The target is the XisI protein from Bacteroidota: MDSKVNTYRTLITELLTQYANAPAIFIGDDQVEEQLIIDAERDHYQILTIGWENGKRVYYPVFHLDIKNGKIWVQEDATDFDIVGELERRGVSKDDIVLAFHAPYKRPYTGYAVA

The starting design is a minibinder of 94 residues: DELKRLIARARRELRSEASFDALRRAAAALNGDGGGLTPRFLEEMIVRLKRLLANPDATDEQIDKIFRKIFQRAGVPEEDYDDAYDELLDAARQ

Predicted complex (target, then binder):
Amino acid sequence: MDSKVNTYRTLITELLTQYANAPAIFIGDDQVEEQLIIDAERDHYQILTIGWENGKRVYYPVFHLDIKNGKIWVQEDATDFDIVGELERRGVSKDDIVLAFHAPYKRPYTGYAVA
Amino acid sequence: DELKRLIARARRELRSEASFDALRRAAAALNGDGGGLTPRFLEEMIVRLKRLLANPDATDEQIDKIFRKIFQRAGVPEEDYDDAYDELLDAARQ
């Protein structure tokens, strides 16, 4: 029995896995990695960039998506990959996507769900 | 056409650390009225932009996406993105 939420779990996992497996654009002596973190029981999905670059600590969730109340909450989207557009191309309605990196008062003007 | 012009400006003008420092300051200034462009997010965007600009195989679309995410977080309305591009690149032209 597939539900909308199970469909979203599968889709998010596929997209983040595709991104994590893509060839790195930055090649050289950097000591930075991207970690795919999946908690499908609680519906938290991340890619974390972590390591050291030019003597500075790198530690940032470049993707963080949650499934909450039947919708995909985009908490962070800090890459050149258009994950929101890809979700839409894969059939996710704008009414089921919340751009959670916007404060709630800004969300009505985005064309996506408020909550 | 407009996208190609703007990305060609970016590739031409963003070549030194000084230009990226100017870009950082200009981008932060866009965030002045209730935007959500945090310093950490902006730095992540700048790092990725540097990587894309150094990669001869990077597409104009990839570079454009970085700028558009900066504008989105800064709260720039979509109809103003071309002007925001010019503002950032004018600042970086030092």
């Amino acid at each position: 029995m597939d539900s909308k939420v199970n469909t979203y779990r599968t889709l998010i996992t596929e997209l983040l896995t595709q991104y994590a497996n893509a060839p790195a654009i930055f090649i050289g002596d950097d000591q930075v990695e991207e970690q795919l973190i999946i908690d499908a029981e609680r519906d938290h999905y991340q890619i974390l960039t972590i390591g050291w670059e030019n003597g500075k600590r790198v530690y940032y969730p470049v993707f963080h998506l949650d499934i909450k109340n039947g919708k995909i909450w985009v908490q962070e989207d800090a890459t050149d990959f258009d994950i929101v557009g890809e979700l839409e191309r894969r059939g996710v309605s704008k009414d089921d996507i919340v751009l959670a990196f916007h404060a709630p008062y800004k969300r009505p003007y985005t064309g996506y769900a408020v909550a | 056409d407009e996208l190609k012009r703007l990305i060609a400006r970016a590739r031409r003008e963003l070549r030194s650390e000084a230009s990226f420092d100017a870009l950082r300051r200009a981008a932060a200034a866009l965030n002045g009225d209730g935007g959500g462009l945090t310093p950490r997010f902006l730095e992540e965007m700048i790092v990725r932009l540097k990587r894309l600009l150094a990669n001869p195989d990077a597409t104009d679309e990839q570079i454009d996406k970085i700028f558009r995410k900066i504008f989105q977080r800064a709260g720039v309305p979509e109809e103003d993105y071309d002007d925001a591009y010019d503002e950032l690149l004018d600042a970086a032209r030092q």

The site on the target combines strand residues, including Tyr60, Val62, Glu76 and Asp77, with loops bearing Ile25, Phe26, the stretch from Ala78 to Asp82, and Phe101. Tyr19, Tyr105 and Lys106 contribute from helices. The binder approaches mainly through its third and fourth helices. All structures and outcomes here are computed predictions, untested by experiment. Each trial mutates the incumbent, the best binder so far, and is compared with it.

Trial 1 combines p.Gly34Pro and p.Lys69Arg. The backbone of the binder's loop residue Gly34 hydrogen-bonds to target Lys106. Lys69, in helix 4, lies against target Asp77 and Thr79, forming a salt bridge to Asp77 and hydrogen bonds to the backbone of Thr79 and Phe81. For this variant, the predicted affinity declines sharply, and no reliable pose emerges. Proline may constrain the loop, or arginine may fit the lysine's niche poorly.

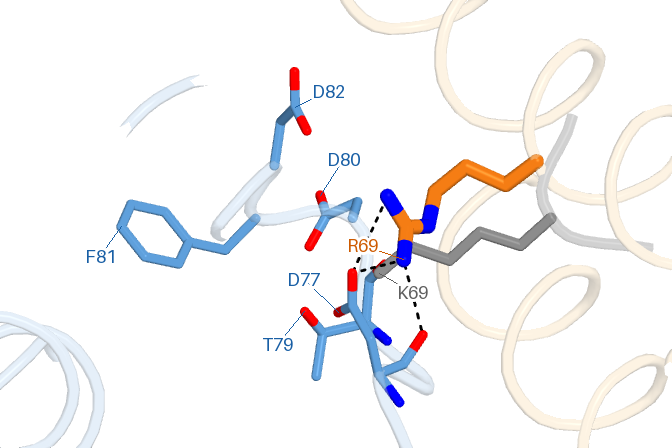
The p.Lys69Arg mutation near target Asp77, Thr79 and Phe81, with the old side chain gray, the new one orange and target residues blue. In every panel, a dashed line is a polar contact in that particular model; the text follows the consensus of the predictions, so the two can differ.

Trial 2 makes p.Arg40Glu and p.Arg48Gln in helix 3. Arg40 rests on target Tyr60, while Arg48 pairs with target Glu34, touches Thr79 and hydrogen-bonds to Tyr19 and the Ala78 backbone. The predicted consequence is essentially preserved binding, and the incumbent stays. Glu40 only grazes Tyr60, and Gln48 keeps just the Ala78 bond. The other contacts of Arg48 may be dispensable, unless removing positive charge at position 40 compensates.

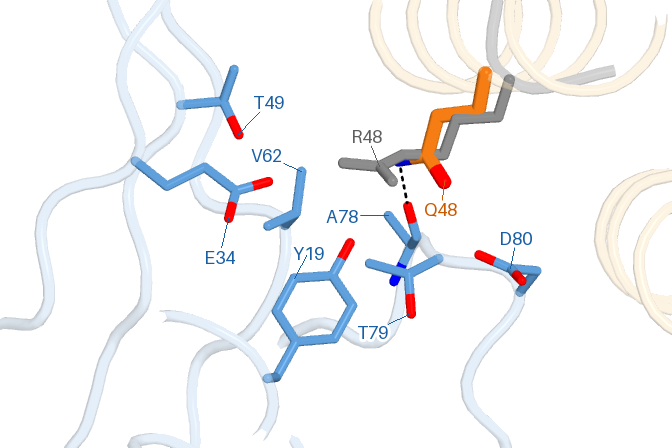
The p.Arg48Gln mutation among target Tyr19, Glu34, Ala78 and Thr79.

Trial 3 applies p.Lys69Tyr alone, replacing the lysine that engages target Asp77, Thr79 and Phe81. The mutation is predicted to be highly detrimental to binding, and the complex cannot be modelled with confidence. A bulky, neutral ring probably cannot replace a compact ammonium group that meets a carboxylate and backbone oxygens at once.

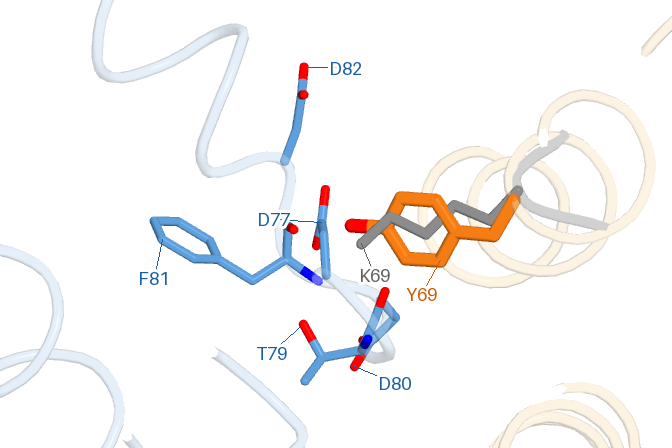
The p.Lys69Tyr variant laid onto the earlier pose, beside target Asp77, Thr79 and Phe81.

In trial 4, p.Met45Lys alters a helix 3 residue resting on target Ala78. The computed affinity declines. Lys45 bonds to the backbone of target Ala78 and Thr79 and pairs with Asp80, but the pose shifts and binder Arg48 loses target Tyr19 and Glu34. The new polar contacts apparently do not repay the disturbance.

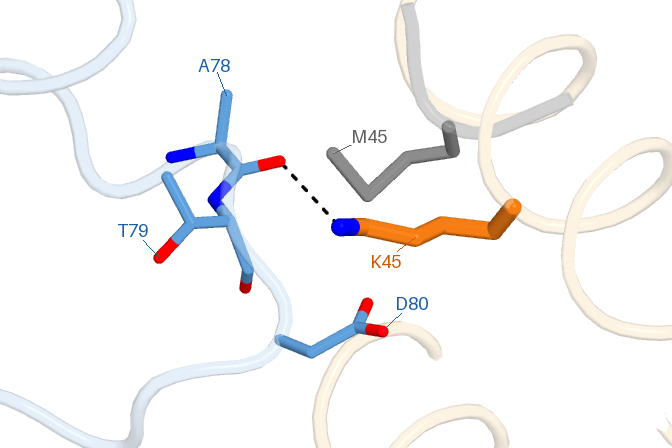
The p.Met45Lys mutation beside target Ala78, Thr79 and Asp80.

Trial 5 joins p.Arg48Gln, at the arginine reaching target Tyr19 and Glu34, with p.Lys65Asn and p.Arg73Met in helix 4. Lys65 touches target Asp80 and pairs with Asp82; Arg73 pairs with target Glu76 and lies on Phe101. The modelled consequence is greatly weakened binding, without a credible pose. Since Gln48 is tolerated in trial 2, suspicion falls on the helix 4 changes.

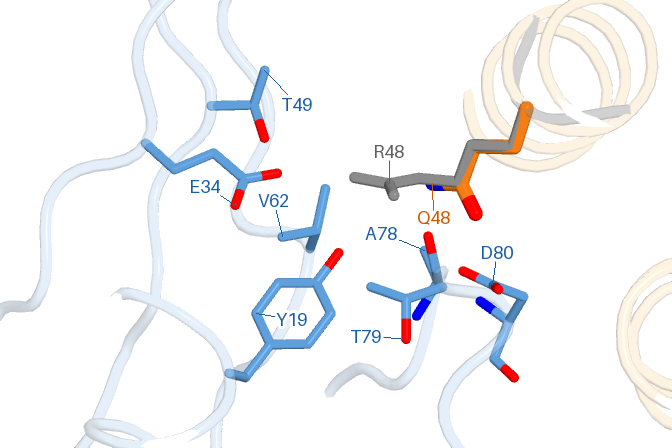
The p.Arg48Gln mutation, with the variant laid onto the earlier pose near target Tyr19, Glu34 and Ala78.

Trial 6 introduces p.Arg48Val, p.Lys65Phe and p.Lys69Leu, at residues that pair with target Glu34, Asp82 and Asp77, respectively. The set is predicted to be severely detrimental, and no dependable pose is found. Hydrophobic side chains presumably leave these carboxylates without partners, though the individual effects cannot be separated.

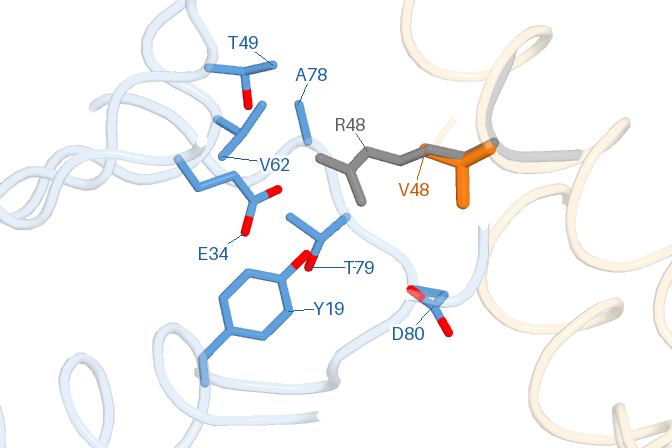
The p.Arg48Val mutation, with the variant laid onto the earlier pose near target Tyr19, Glu34 and Thr79.

Trial 7 makes p.Glu44Phe, where helix 3 meets target Tyr60 and Val62. For this variant, the predicted affinity falls. Phe44 touches the same residues, and the binder gains backbone hydrogen bonds to target His102 and Tyr105, but its Arg48 loses the salt bridge to target Glu34. The ring may unsettle its neighbours, even on a surface that looks suited to it.

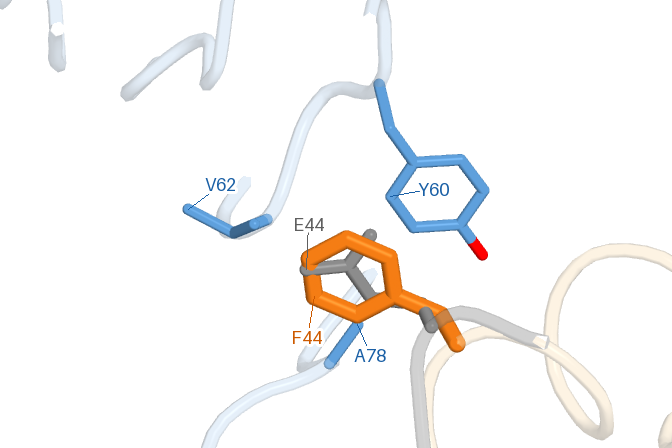
The p.Glu44Phe mutation against target Tyr60 and Val62.

Trial 8 applies p.Arg40Gln to the arginine resting on target Tyr60. The computed consequence is strengthened binding, and the variant becomes the incumbent. Gln40 still lies on Tyr60, so the contacts do not explain the gain. A shorter, neutral side chain may simply be easier to accommodate.

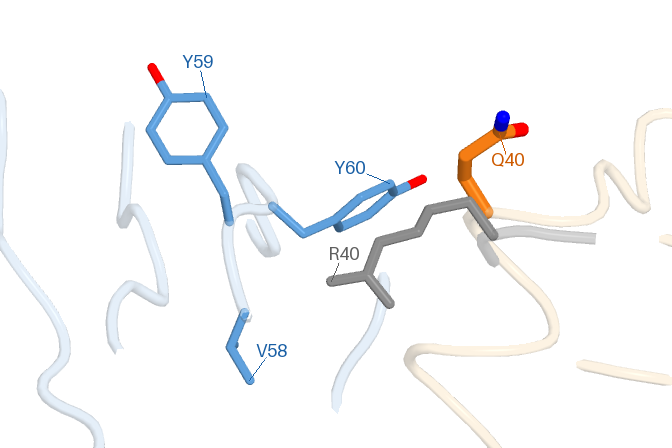
The p.Arg40Gln mutation near target Val58, Tyr59 and Tyr60.

Trial 9, made on the Gln40 design, pairs p.Asp33Met with p.Leu52Glu. The backbone of loop residue Asp33 bonds to target Lys106, and Leu52 in helix 3 touches target Asp80. The pair is predicted to be strongly detrimental, leaving the pose unresolved. Repulsion between Glu52 and target Asp80 is plausible, although the loop change may contribute.

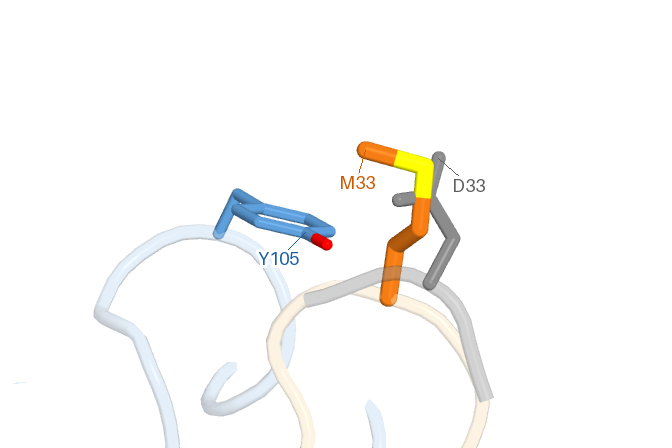
The p.Asp33Met mutation near target Tyr105.

Trial 10 comprises p.Arg51Tyr, p.Leu52Ile and p.Arg73Glu. Arg51 in helix 3 touches target Phe26 and pairs with Glu53, while Leu52 meets target Asp80 and Arg73 engages target Glu76 and Phe101. The modelled affinity drops steeply, with no trustworthy pose. The likely cost is the removal of positive partners from both glutamates, with a like charge now facing Glu76.

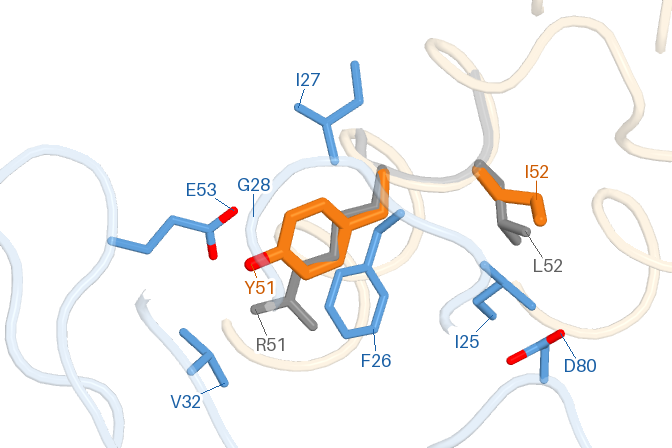
The p.Arg51Tyr and p.Leu52Ile mutations, with the variant laid onto the earlier pose near target Phe26, Glu53 and Asp80.

Trial 11 combines p.Phe41Ile, at a helix 3 contact with target Ala78, and p.Lys69Leu, at the lysine bound to target Asp77, Thr79 and Phe81. The predicted consequence is much weaker binding, and the binder finds no settled placement. Leucine cannot make the lysine's polar bonds, which could suffice as an explanation; the effect of Ile41 remains unknown.

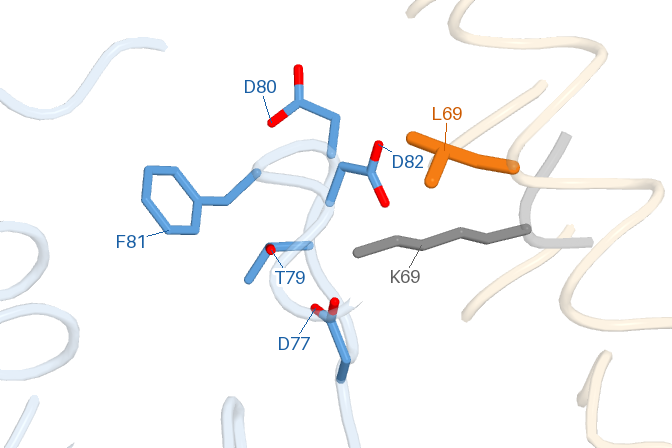
The p.Lys69Leu mutation beside target Asp77, Thr79 and Phe81.

Trial 12 makes p.Gly35Tyr, p.Gln40Ile and p.Arg73Tyr. Loop residue Gly35 brushes target Lys106, Gln40 rests on target Tyr60, and Arg73 meets target Glu76 and Phe101. Together the mutations are predicted to be very damaging to binding, and yield no reliable pose. Tyr73 cannot form a salt bridge, and replacing glycine may also strain the loop.

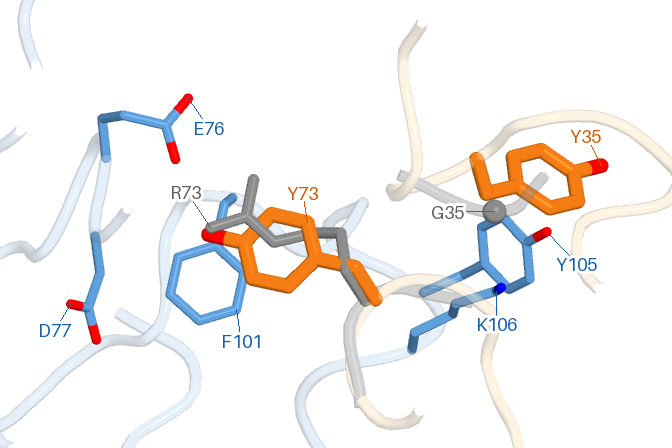
The p.Arg73Tyr and p.Gly35Tyr mutations, with the variant laid onto the earlier pose near target Glu76, Phe101 and Lys106.

In trial 13, p.Lys65Glu and p.Lys69Ile replace the lysines paired with target Asp82 and Asp77. The computed affinity declines greatly, and the arrangement of the complex is uncertain. Removing both positive charges and adding a negative one probably sets helix 4 against this acidic stretch.

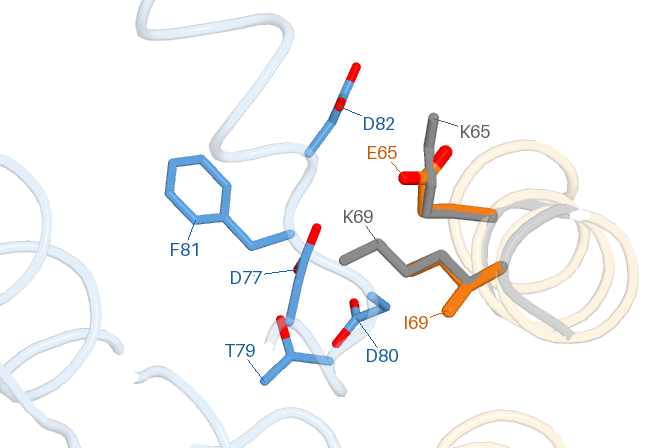
The p.Lys69Ile and p.Lys65Glu mutations, with the variant laid onto the earlier pose near target Asp77, Asp80 and Asp82.

Trial 14 brings together p.Met45Gln, p.Lys69Arg and p.Asp82Pro. Met45 rests on target Ala78, Lys69 binds target Asp77, Thr79 and Phe81, and the binder's own Asp82, in helix 5, has no steady target contact. The expected consequence is markedly weakened binding. Gln45 bonds to the Ala78 backbone, but Arg69 retains only the Thr79 backbone bond, and binder Arg48 loses target Tyr19 and Glu34. Charge alone seems insufficient at position 69, although proline may also disrupt helix 5.

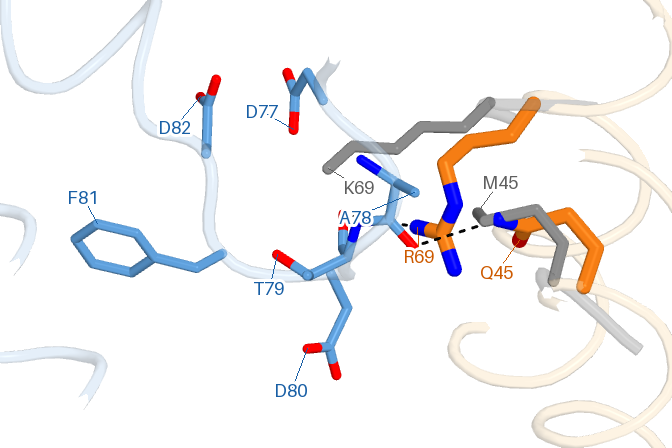
The p.Lys69Arg and p.Met45Gln mutations near target Asp77, Ala78, Thr79 and Phe81.

Trial 15 introduces p.Asp33Trp, p.Lys65Met and p.Ile66Arg. Asp33 bonds through its backbone to target Lys106, Lys65 pairs with target Asp82, and both Lys65 and Ile66 touch target Asp80. The combination is predicted to be detrimental. The Trp33 backbone bonds to target Tyr105 instead, Met65 keeps its packing without the salt bridge, and Arg66 bonds to the backbone of target Ala78 and Thr79. Binder Leu52 loses its contact with Asp80, perhaps crowded out by the arginine.

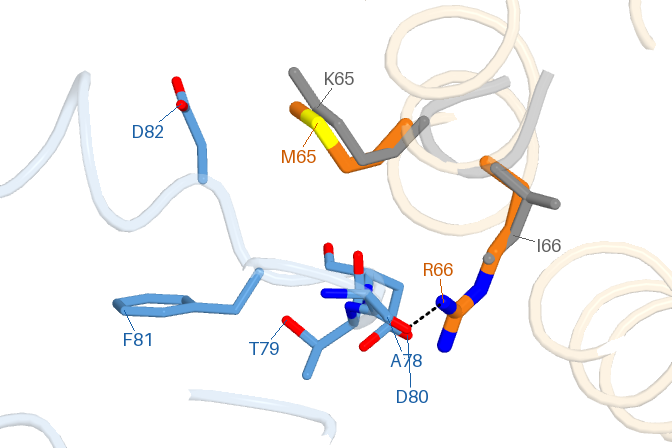
The p.Lys65Met and p.Ile66Arg mutations beside target Ala78, Thr79, Asp80 and Asp82.

Trial 16 applies p.Arg73Asn alone, at the arginine spanning target Glu76 and Phe101. The predicted affinity falls sharply, and no convincing pose remains. Asparagine probably lacks both the charge for the glutamate and the reach for the ring. This isolated change suggests that losing Arg73 could also account for trials 5, 10 and 12.

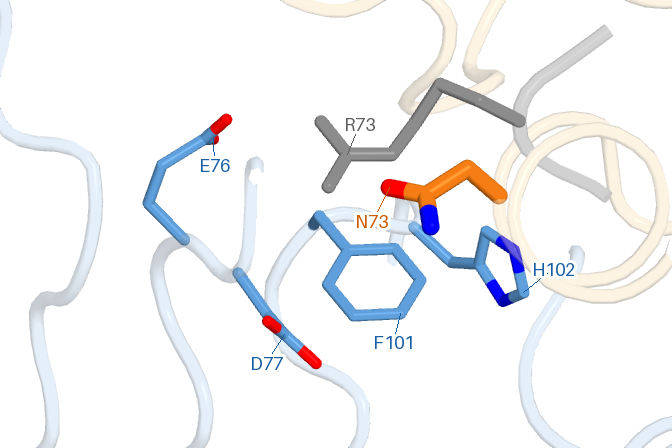
The p.Arg73Asn mutation near target Glu76, Asp77 and Phe101.

Trial 17 combines p.Leu6Phe, p.Val47Phe and p.Lys65Gly. Leu6 in helix 1 has no steady target contact, Val47 in helix 3 grazes target Glu53, and Lys65 engages target Asp80 and Asp82. The modelled consequence is strengthened binding, and this variant becomes the incumbent. Phe6 still makes no steady contact, Phe47 packs against Glu53, and Gly65 only skims target Thr79 and Asp80. The larger ring may fill a gap, though no mutation can be credited alone. The Lys65 salt bridge appears dispensable in this setting.

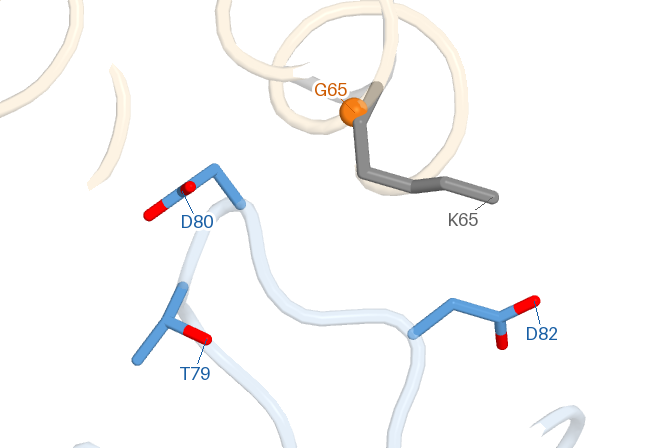
The p.Lys65Gly mutation near target Thr79, Asp80 and Asp82.

Trial 18 adds p.Gly34Val and p.Arg51Lys. In the current incumbent, the Gly34 backbone bonds to target Lys106 and Arg51 touches target Phe26. The pair is predicted to be beneficial, and both mutations are carried forward. Val34 packs against Lys106, while Lys51 lies along target Ile25 and Phe26 and forms a salt bridge with Glu53. Lysine plausibly suits a spot with hydrophobic flanks and an acid nearby, but valine may share the credit.

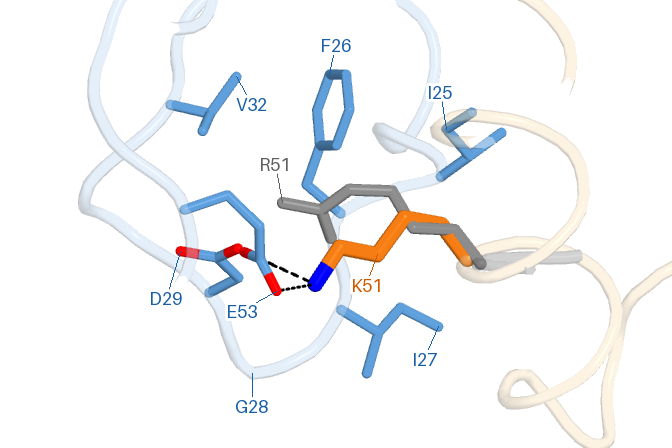
The p.Arg51Lys mutation among target Ile25, Phe26 and Glu53.

Trial 19 makes p.Lys51Asn, p.Gln72Ser and p.Arg73Asp. Lys51 engages target Ile25, Phe26 and Glu53. Gln72 and Arg73 both touch target Phe101, and Arg73 also binds Glu76 and the Asp77 backbone. The computed affinity declines severely, without a dependable pose. The shorter side chains probably give up packing and salt bridges together, and Asp73 may repel target Glu76.

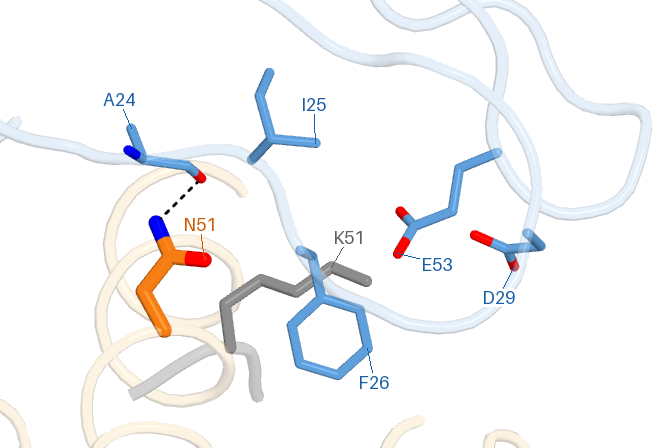
The p.Lys51Asn mutation near target Ile25, Phe26 and Glu53.

The best design overall is that of trial 18: DELKRFIARARRELRSEASFDALRRAAAALNGDVGGLTPQFLEEMIFRLKKLLANPDATDEQIDGIFRKIFQRAGVPEEDYDDAYDELLDAARQ

It carries p.Leu6Phe, p.Gly34Val, p.Arg40Gln, p.Val47Phe, p.Arg51Lys and p.Lys65Gly. Its interface is modelled with confidence, and it is predicted to bind far better than the starting design.

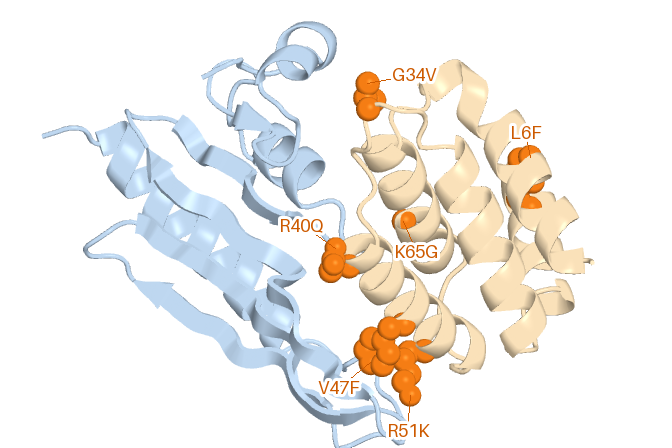
The whole final complex, with the target pale blue, the binder pale orange and side chains that differ from the start shown as orange spheres.

The predictions favor, above all, two basic residues on helix 4 of the binder. Lys69 meets target Asp77 and the backbone of Thr79 and Phe81, and Arg73 spans target Glu76 and Phe101. Every variant replacing either fares far worse, and each position is implicated by a single mutation. On helix 3, they favor Met45 over lysine against target Ala78, and Glu44 over phenylalanine against target Tyr60 and Val62. At position 40, glutamine is preferred to arginine.

Evidence from combined mutations is less certain. It supports an aromatic residue at position 47, where phenylalanine finally contacts target Phe26, Val32, Glu53 and Val58, along with lysine at 51 and valine at 34. Binder Phe41 remains on target Ala78, and Leu52 and Ile66 on target Asp80. Arg48 makes an extensive polar network but can yield to glutamine in one combination, and position 65 need not be charged. The predictions argue against acidic side chains facing the target's carboxylates, against neutral replacements at 69 and 73, and against new hydrogen bonds that come at the expense of established contacts.